Mutating a minibinder against lipoprotein LpqN

The target is lipoprotein LpqN from Mycobacteriaceae.

Target sequence: MPGSPTLTVGVPEGFSEATSHGEGVRLTGPAGMTAEITLTPTSRDARDDFERYSDDRVKKYPINSVSVLPGDLCGYSGQKLMGMVAEQPGKATDYADRIVHLWTNSGDFLAVVRLEAPGETPGFDEARSAMLADFGVTMPG

Starting binder: SEELEEMVEGVQEEALKANVGAETEVEILDTELIVEDGILIFYDDVETESGQEMEVRVTIDVSN

The two are predicted to dock like this:
Amino acid sequence: MPGSPTLTVGVPEGFSEATSHGEGVRLTGPAGMTAEITLTPTSRDARDDFERYSDDRVKKYPINSVSVLPGDLCGYSGQKLMGMVAEQPGKATDYADRIVHLWTNSGDFLAVVRLEAPGETPGFDEARSAMLADFGVTMPG
Amino acid sequence: SEELEEMVEGVQEEALKANVGAETEVEILDTELIVEDGILIFYDDVETESGQEMEVRVTIDVSN
């Protein structure tokens, strides 16, 4: 996209790229794991974007958890989120997200790398480490 | 009740595993509980075996 940054994200072992769409790319992995990489324009500052993102992640689930760790990337504000969501006990979906707020001369963008899997999915810890890792950002111009 | 306490304990264990990893032992350093309109919110301060500290917020809606 003209005027927007480009993301270079490492794909965890066993994940397959699905067809991309206008805001990003969806991947499928082993054992029911899914991932999504998106880049969307935003008019909010980093704090507002991160608070809204974490709220939207968990708000509709009666059972949920969240941890927030530092996730700044190349001088841009960012967070790592991880936790679970569930409609009922024992049936959780585990998640992990890397979120980074990118400012440019032509506008701001929210970069998101997200991973989901059923609770207790084998290999989730390894996939999470890969998806939360630093990724490449190439600015336009 | 005992049934609610067991459910809450199980959910807290499930949440800790999700946030820090199933194979990582954690120590709960402190817990703050807020109760509002049938919603339980736990703020757990935990420390992993490697010494990493993190906060886990666990929400359980029991309003039914």

Every structure and every effect on binding described here is predicted by computer rather than measured.

1. What follows from changing glutamate 6 to alanine in the binder's helix? Computed binding is essentially unchanged. Neither side chain keeps a steady contact with the target, which probably explains the indifference. The starting design remains the running best.

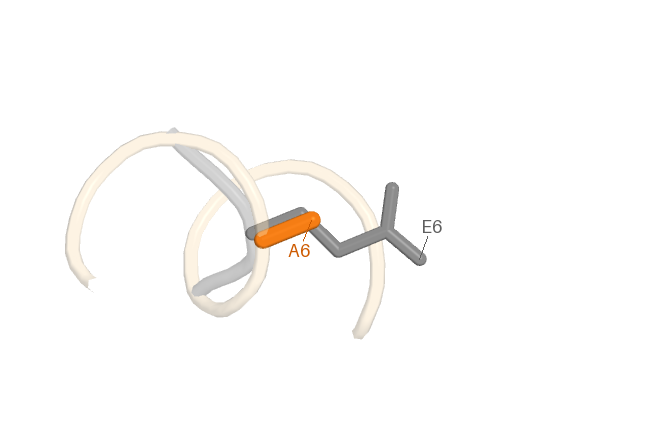
Glutamate 6 to alanine, with no target residue near enough to draw; close-ups show old side chains in gray, new ones in orange and target residues in blue. Throughout, dashed lines are the polar contacts of just the one model drawn; the text counts only contacts that most of the models share.

2. What about methionine 7 to tryptophan, valine 11 to serine and alanine 15 to leucine, all in the helix? Computed binding goes down sharply. Originally, Met7 rests on the target's Pro89, Val11 on its Ile63 and Pro89, and Ala15 on its Met84. The variant has no reliable bound pose. Added bulk and a polar serine may both disrupt this nonpolar patch, but their effects cannot be separated.

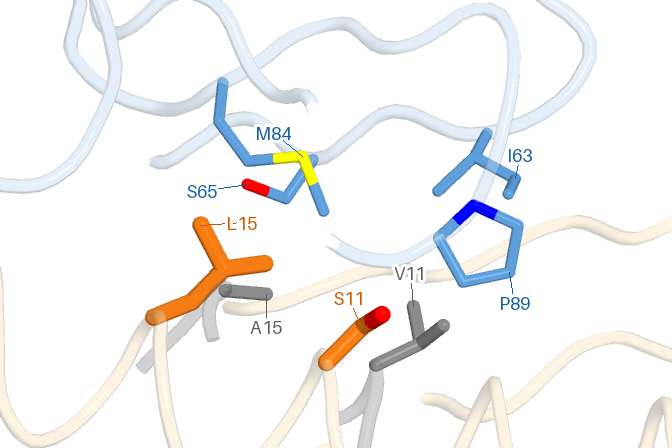
Alanine 15 to leucine and valine 11 to serine, overlaid on the earlier pose, with the target's Ile63, Ser65, Met84 and Pro89.

3. How does glutamate 55 to isoleucine, in the binder's third strand, fare? It outperforms in silico and becomes the running best. Glu55 hydrogen-bonds through its backbone to the target's Ser67, whereas Ile55 only grazes target residues Val66, Ser67 and Val68. The binder's Gln52 replaces Met54 against the target's Leu69. Isoleucine favors strands, so it may help by steadying this one.

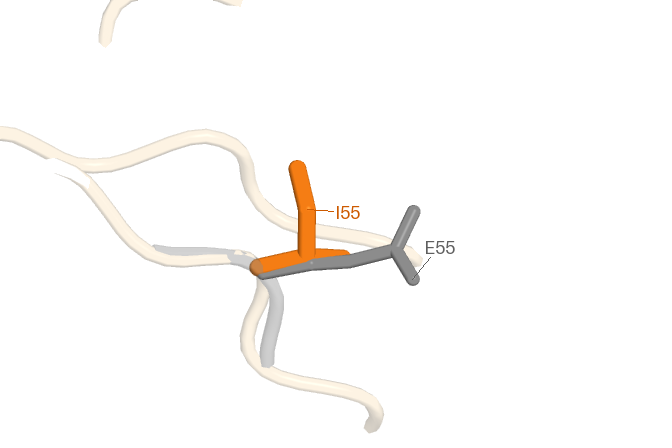
Glutamate 55 to isoleucine, with no target residue near enough to draw.

4. Suppose the mutations are alanine 18 to serine in the helix, with arginine 57 to lysine and aspartate 61 to glutamate in the third strand? The predicted effect is strongly negative. Ala18 nestles against the target's Gly83, Met84 and Asp94; Ser18 gives up Gly83 and hydrogen-bonds to Asp94. Lys57 and Glu61 preserve backbone pairing with the target's Val66 and Pro62, although position 57 loses its backbone bond to target Ser65. These modest shifts do not clearly explain so large a drop.

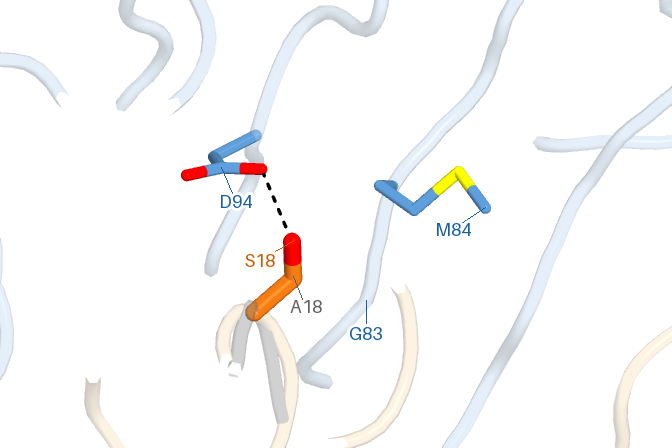
Alanine 18 to serine, with the target's Gly83, Met84 and Asp94.

5. What comes of valine 11 to isoleucine with glutamate 23 to lysine, in the loop after the helix? The pair is predicted to bind more weakly. Ile11 touches the target's Ile63 and Pro89 as valine does, and either residue at 23 only brushes its Asp125. However, the binder's Glu14 loses contacts with target Gly90 and Ala92, and its Lys17 loses a salt bridge to target Glu120. The helix may sit slightly differently.

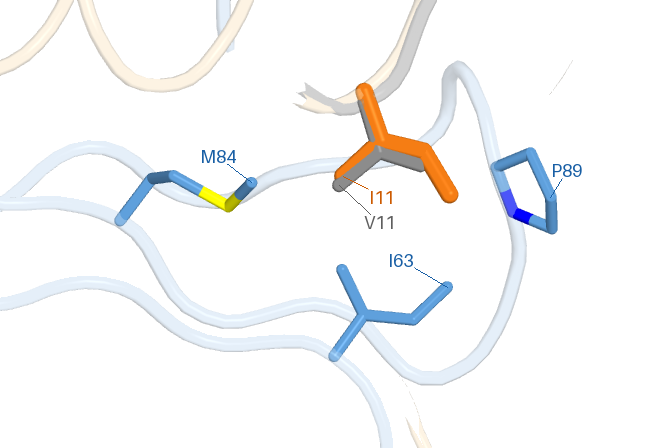
Valine 11 to isoleucine, with the target's Ile63, Met84 and Pro89.

6. And if valine 11 to isoleucine and glutamate 23 to lysine are joined by aspartate 44 to histidine, in the second strand? Computed binding is level with the running best, which stays. Glu14 loses the same contacts, but Lys17 keeps its salt bridge, and Lys23 also skims the target's Glu126. Position 44 has no lasting target contact before or after, so histidine seems to offset the previous round's loss indirectly.

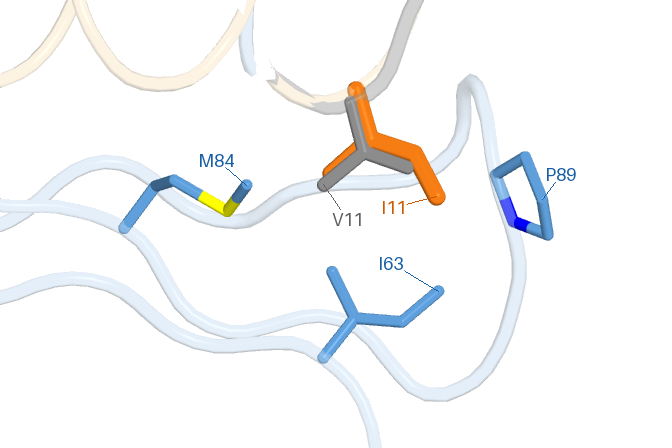
Valine 11 to isoleucine, beside the target's Ile63, Met84 and Pro89.

7. What does glutamate 23 to lysine do alone? The predicted effect is neutral, and the mutation is not kept. Both side chains scarcely reach the target's Asp125, perhaps too little for the charge reversal to matter. This points to Ile11 as the likelier cost in round 5.

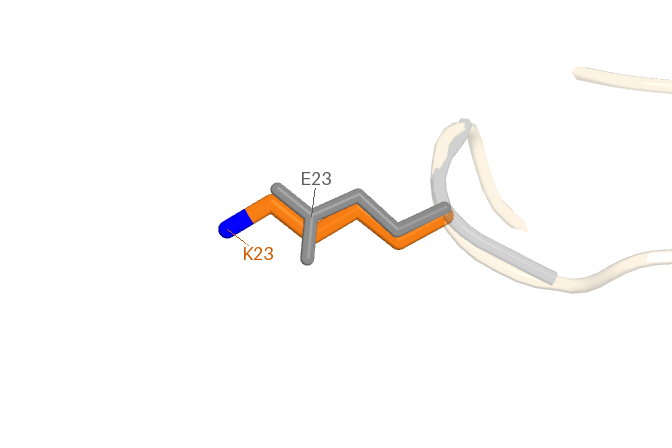
Glutamate 23 to lysine, with no target residue near enough to draw.

8. How does glutamate 23 to lysine combine with valine 26 to tyrosine in the first strand and glutamate 49 to aspartate in a loop? Computed binding goes up, and all three enter the running best. Lys23 now hydrogen-bonds through its backbone to the target's Asp125, and the binder's Asn19 gains a backbone bond to target Arg128, although the Lys17 salt bridge is lost. Positions 26 and 49 stay clear of the target. Since Lys23 alone is neutral, one or both may help position the loop.

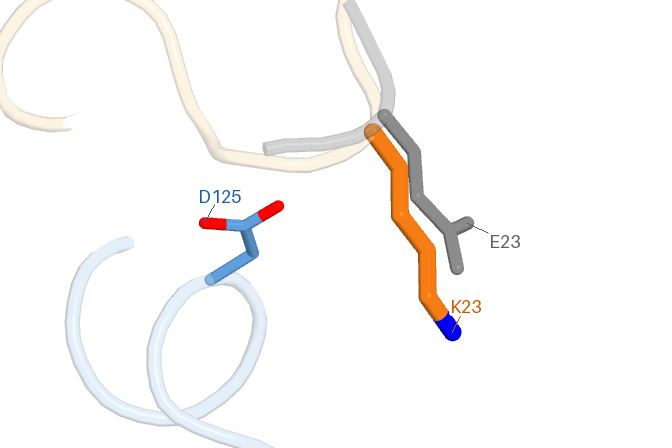
Glutamate 23 to lysine, with the target's Asp125.

9. What happens with glycine 10 to alanine and valine 11 to isoleucine, neighbors in the helix? The variant underperforms in silico. Position 10 makes no steady contact either way, and Ile11 retains valine's target partners, Ile63 and Pro89. Farther off, the binder's Val20 loses its backbone bond to target Arg128, and its Gln52 leaves target Leu69. Alanine usually stabilizes helices, but no net benefit appears here.

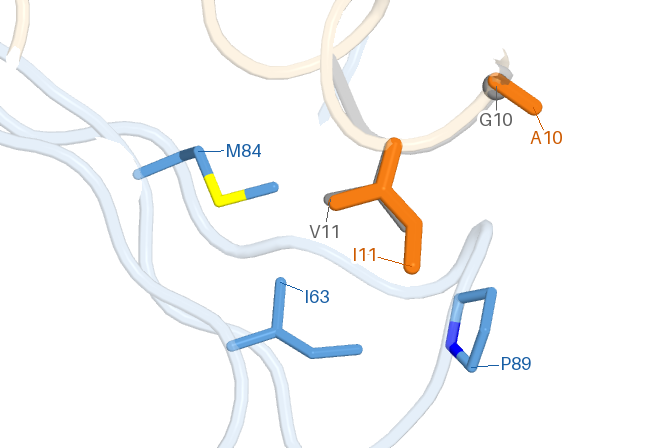
Glycine 10 to alanine and valine 11 to isoleucine, with the target's Ile63, Met84 and Pro89.

10. What if glutamine 12 to asparagine accompanies glycine 10 to alanine and valine 11 to isoleucine? Computed binding again falls below the running best. Positions 10 and 12 remain off the interface and position 11 keeps its partners, while the binder's Glu14 loses its hydrogen bond to the backbone of target Gly90. A small shift of the helix could be responsible.

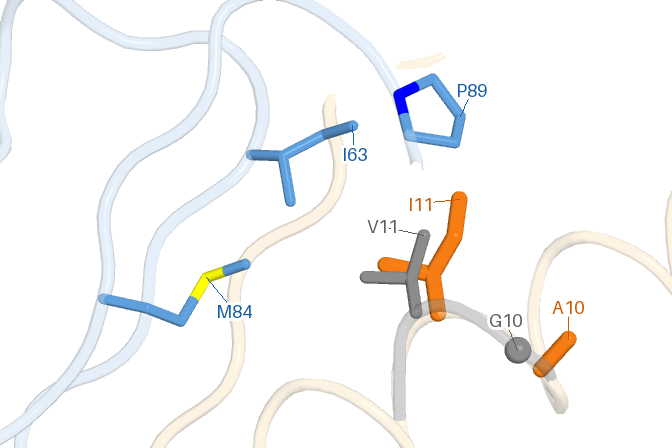
Glycine 10 to alanine and valine 11 to isoleucine, beside the target's Ile63, Met84 and Pro89.

11. Where do methionine 7 to glycine and glutamate 14 to proline lead? The design is predicted to bind far more weakly, and no trustworthy pose emerges. In the running best, Met7 covers the target's Pro89, while Glu14 lies against its Gly90 and Ala92 and hydrogen-bonds to the Gly90 backbone. Neither replacement can reproduce these contacts, and both tend to destabilize helices.

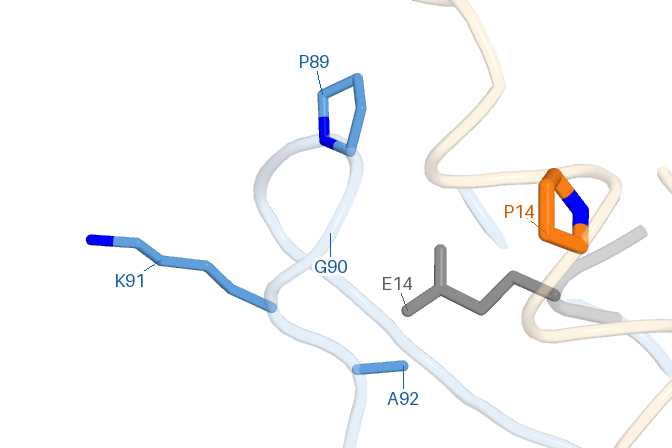
Glutamate 14 to proline, overlaid on the earlier pose, with the target's Pro89, Gly90, Lys91 and Ala92.

12. How about methionine 7 to valine and glutamate 14 to tyrosine? The predicted effect is negative. The shorter Val7 hardly reaches the target's Pro89. Tyr14 abandons target Gly90, lying on Met84 and Ala92 and hydrogen-bonding to Asp94 instead. The binder's Val11 also parts from target Ile63, and its Val20 and Lys23 lose their backbone bonds to the target. The new contacts apparently cannot repay these losses.

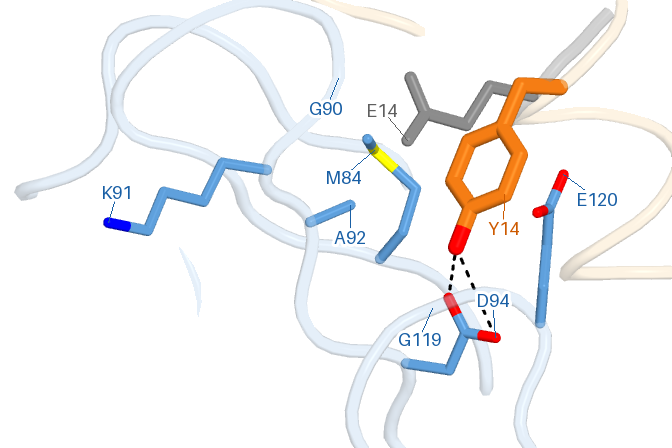
Glutamate 14 to tyrosine, with target residues including Met84, Gly90, Ala92 and Asp94.

13. What is the result of valine 11 to isoleucine with aspartate 44 to histidine? This design is predicted to bind more tightly and becomes the running best. Ile11 still meets the target's Ile63 and Pro89, and His44 stays off the interface. The binder's Asn19 gains a hydrogen bond to the backbone of target Val66, and the backbone of its Ile55 bonds to target Ser67. As in round 6, Ile11 fares better alongside His44, possibly through an effect within the binder's fold.

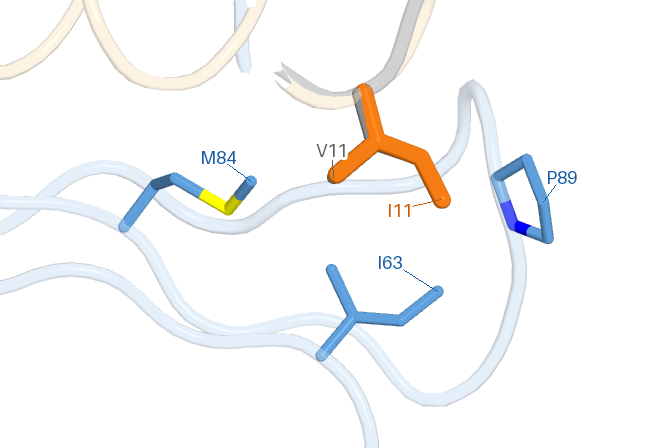
Valine 11 to isoleucine, near the target's Ile63, Met84 and Pro89.

14. What follows from valine 20 to tyrosine, at the helix's end, and glutamine 52 to leucine, in the third strand? Computed binding goes down steeply. Val20 hydrogen-bonds through its backbone to the target's Arg128, which Tyr20 merely grazes. Leu52 keeps glutamine's contact with target Leu69. The binder's Asn19 loses its bonds to target Ser65 and Val66, suggesting that the bulky ring displaces the helix end, though neither mutation is tested alone.

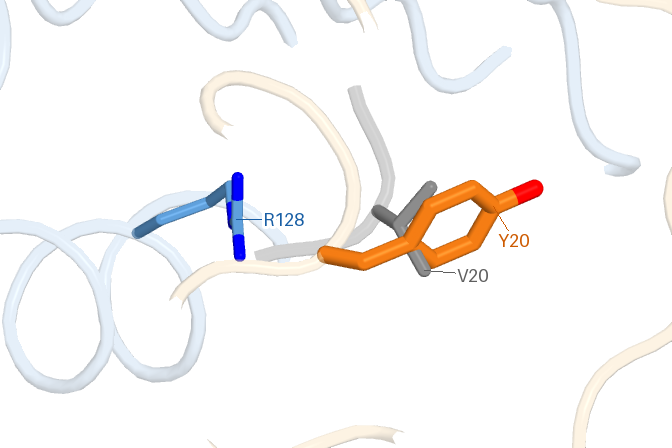
Valine 20 to tyrosine, with the target's Arg128.

15. How do lysine 17 to leucine, in the helix, and methionine 54 to leucine, in the third strand, fare? Together they underperform in silico. Lys17, which in the running best again forms a salt bridge with the target's Glu120, gives way to a neutral side chain that only leans on it. Met54 lies against target Met82, whereas the branched Leu54 just brushes target Ser67 and Leu69. Lost charge pairing and lost reach are both plausible costs.

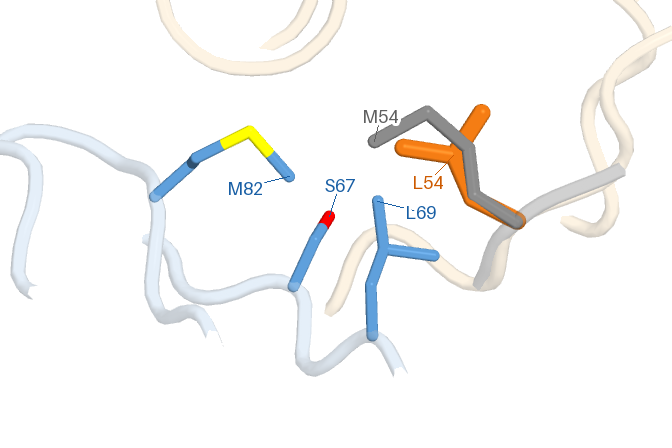
Methionine 54 to leucine, with the target's Ser67, Leu69 and Met82.

16. What about isoleucine 11 to phenylalanine, with glutamine 52 to asparagine and valine 56 to alanine in the third strand? The variant underperforms in silico by a wide margin. Phe11 still touches the target's Ile63 and Pro89, but the binder's Met7 loses Pro89 and its Glu14 loses the bond to target Gly90, perhaps through crowding. The shorter Asn52 no longer reaches target Leu69. Ala56, like valine, only skims target Val66 and Ser67, so any cost there may be internal to the binder.

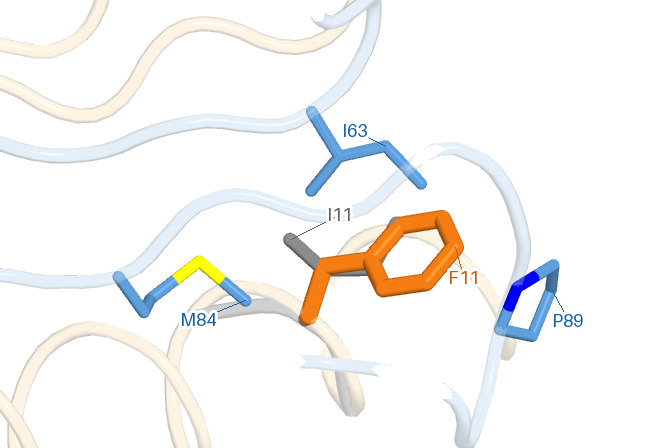
Isoleucine 11 to phenylalanine, with the target's Ile63, Met84 and Pro89.

The overall best design comes from round 13. It carries Ile11, Lys23, Tyr26, His44, Asp49 and Ile55, has a confidently modelled interface, and is predicted to bind far more tightly than the start.

Final binder: SEELEEMVEGIQEEALKANVGAKTEYEILDTELIVEDGILIFYHDVETDSGQEMIVRVTIDVSN

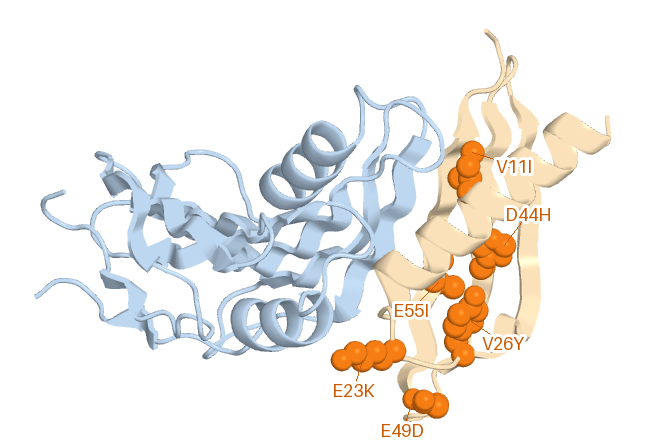
The whole final complex, with the target in pale blue, the binder in pale orange and side chains that differ from the start as orange spheres.

The predictions favor a binder that grips LpqN with both a strand and a helix. Binder positions 57, 59 and 61 pair their backbones with the target's Val66, Asn64 and Pro62. Isoleucine suits position 55, and Gln52 and Met54 have the length to reach target Leu69 and Met82.

Along the helix, the favored side chains are nonpolar and moderate in size: Met7 on the target's Pro89, valine or isoleucine at 11 on its Ile63 and Pro89 (isoleucine only alongside His44), and small alanines at 15 and 18 on its Met84. Polar contacts complete the interface. The binder's Glu14 bonds to target Gly90, its Lys17 to target Glu120, and its Asn19 to the target's Ser65 to Ser67 stretch. Backbones from binder positions 18 to 23 engage target Arg128 and Asp125, while Lys23 pairs with target Glu126.

The predictions disfavor designs with aromatic rings at binder positions 7, 11, 14 or 20, with glycine at 7 and proline at 14, or with shortened side chains at 7 or 52. Each of these is tested only in combination, so the individual costs remain uncertain.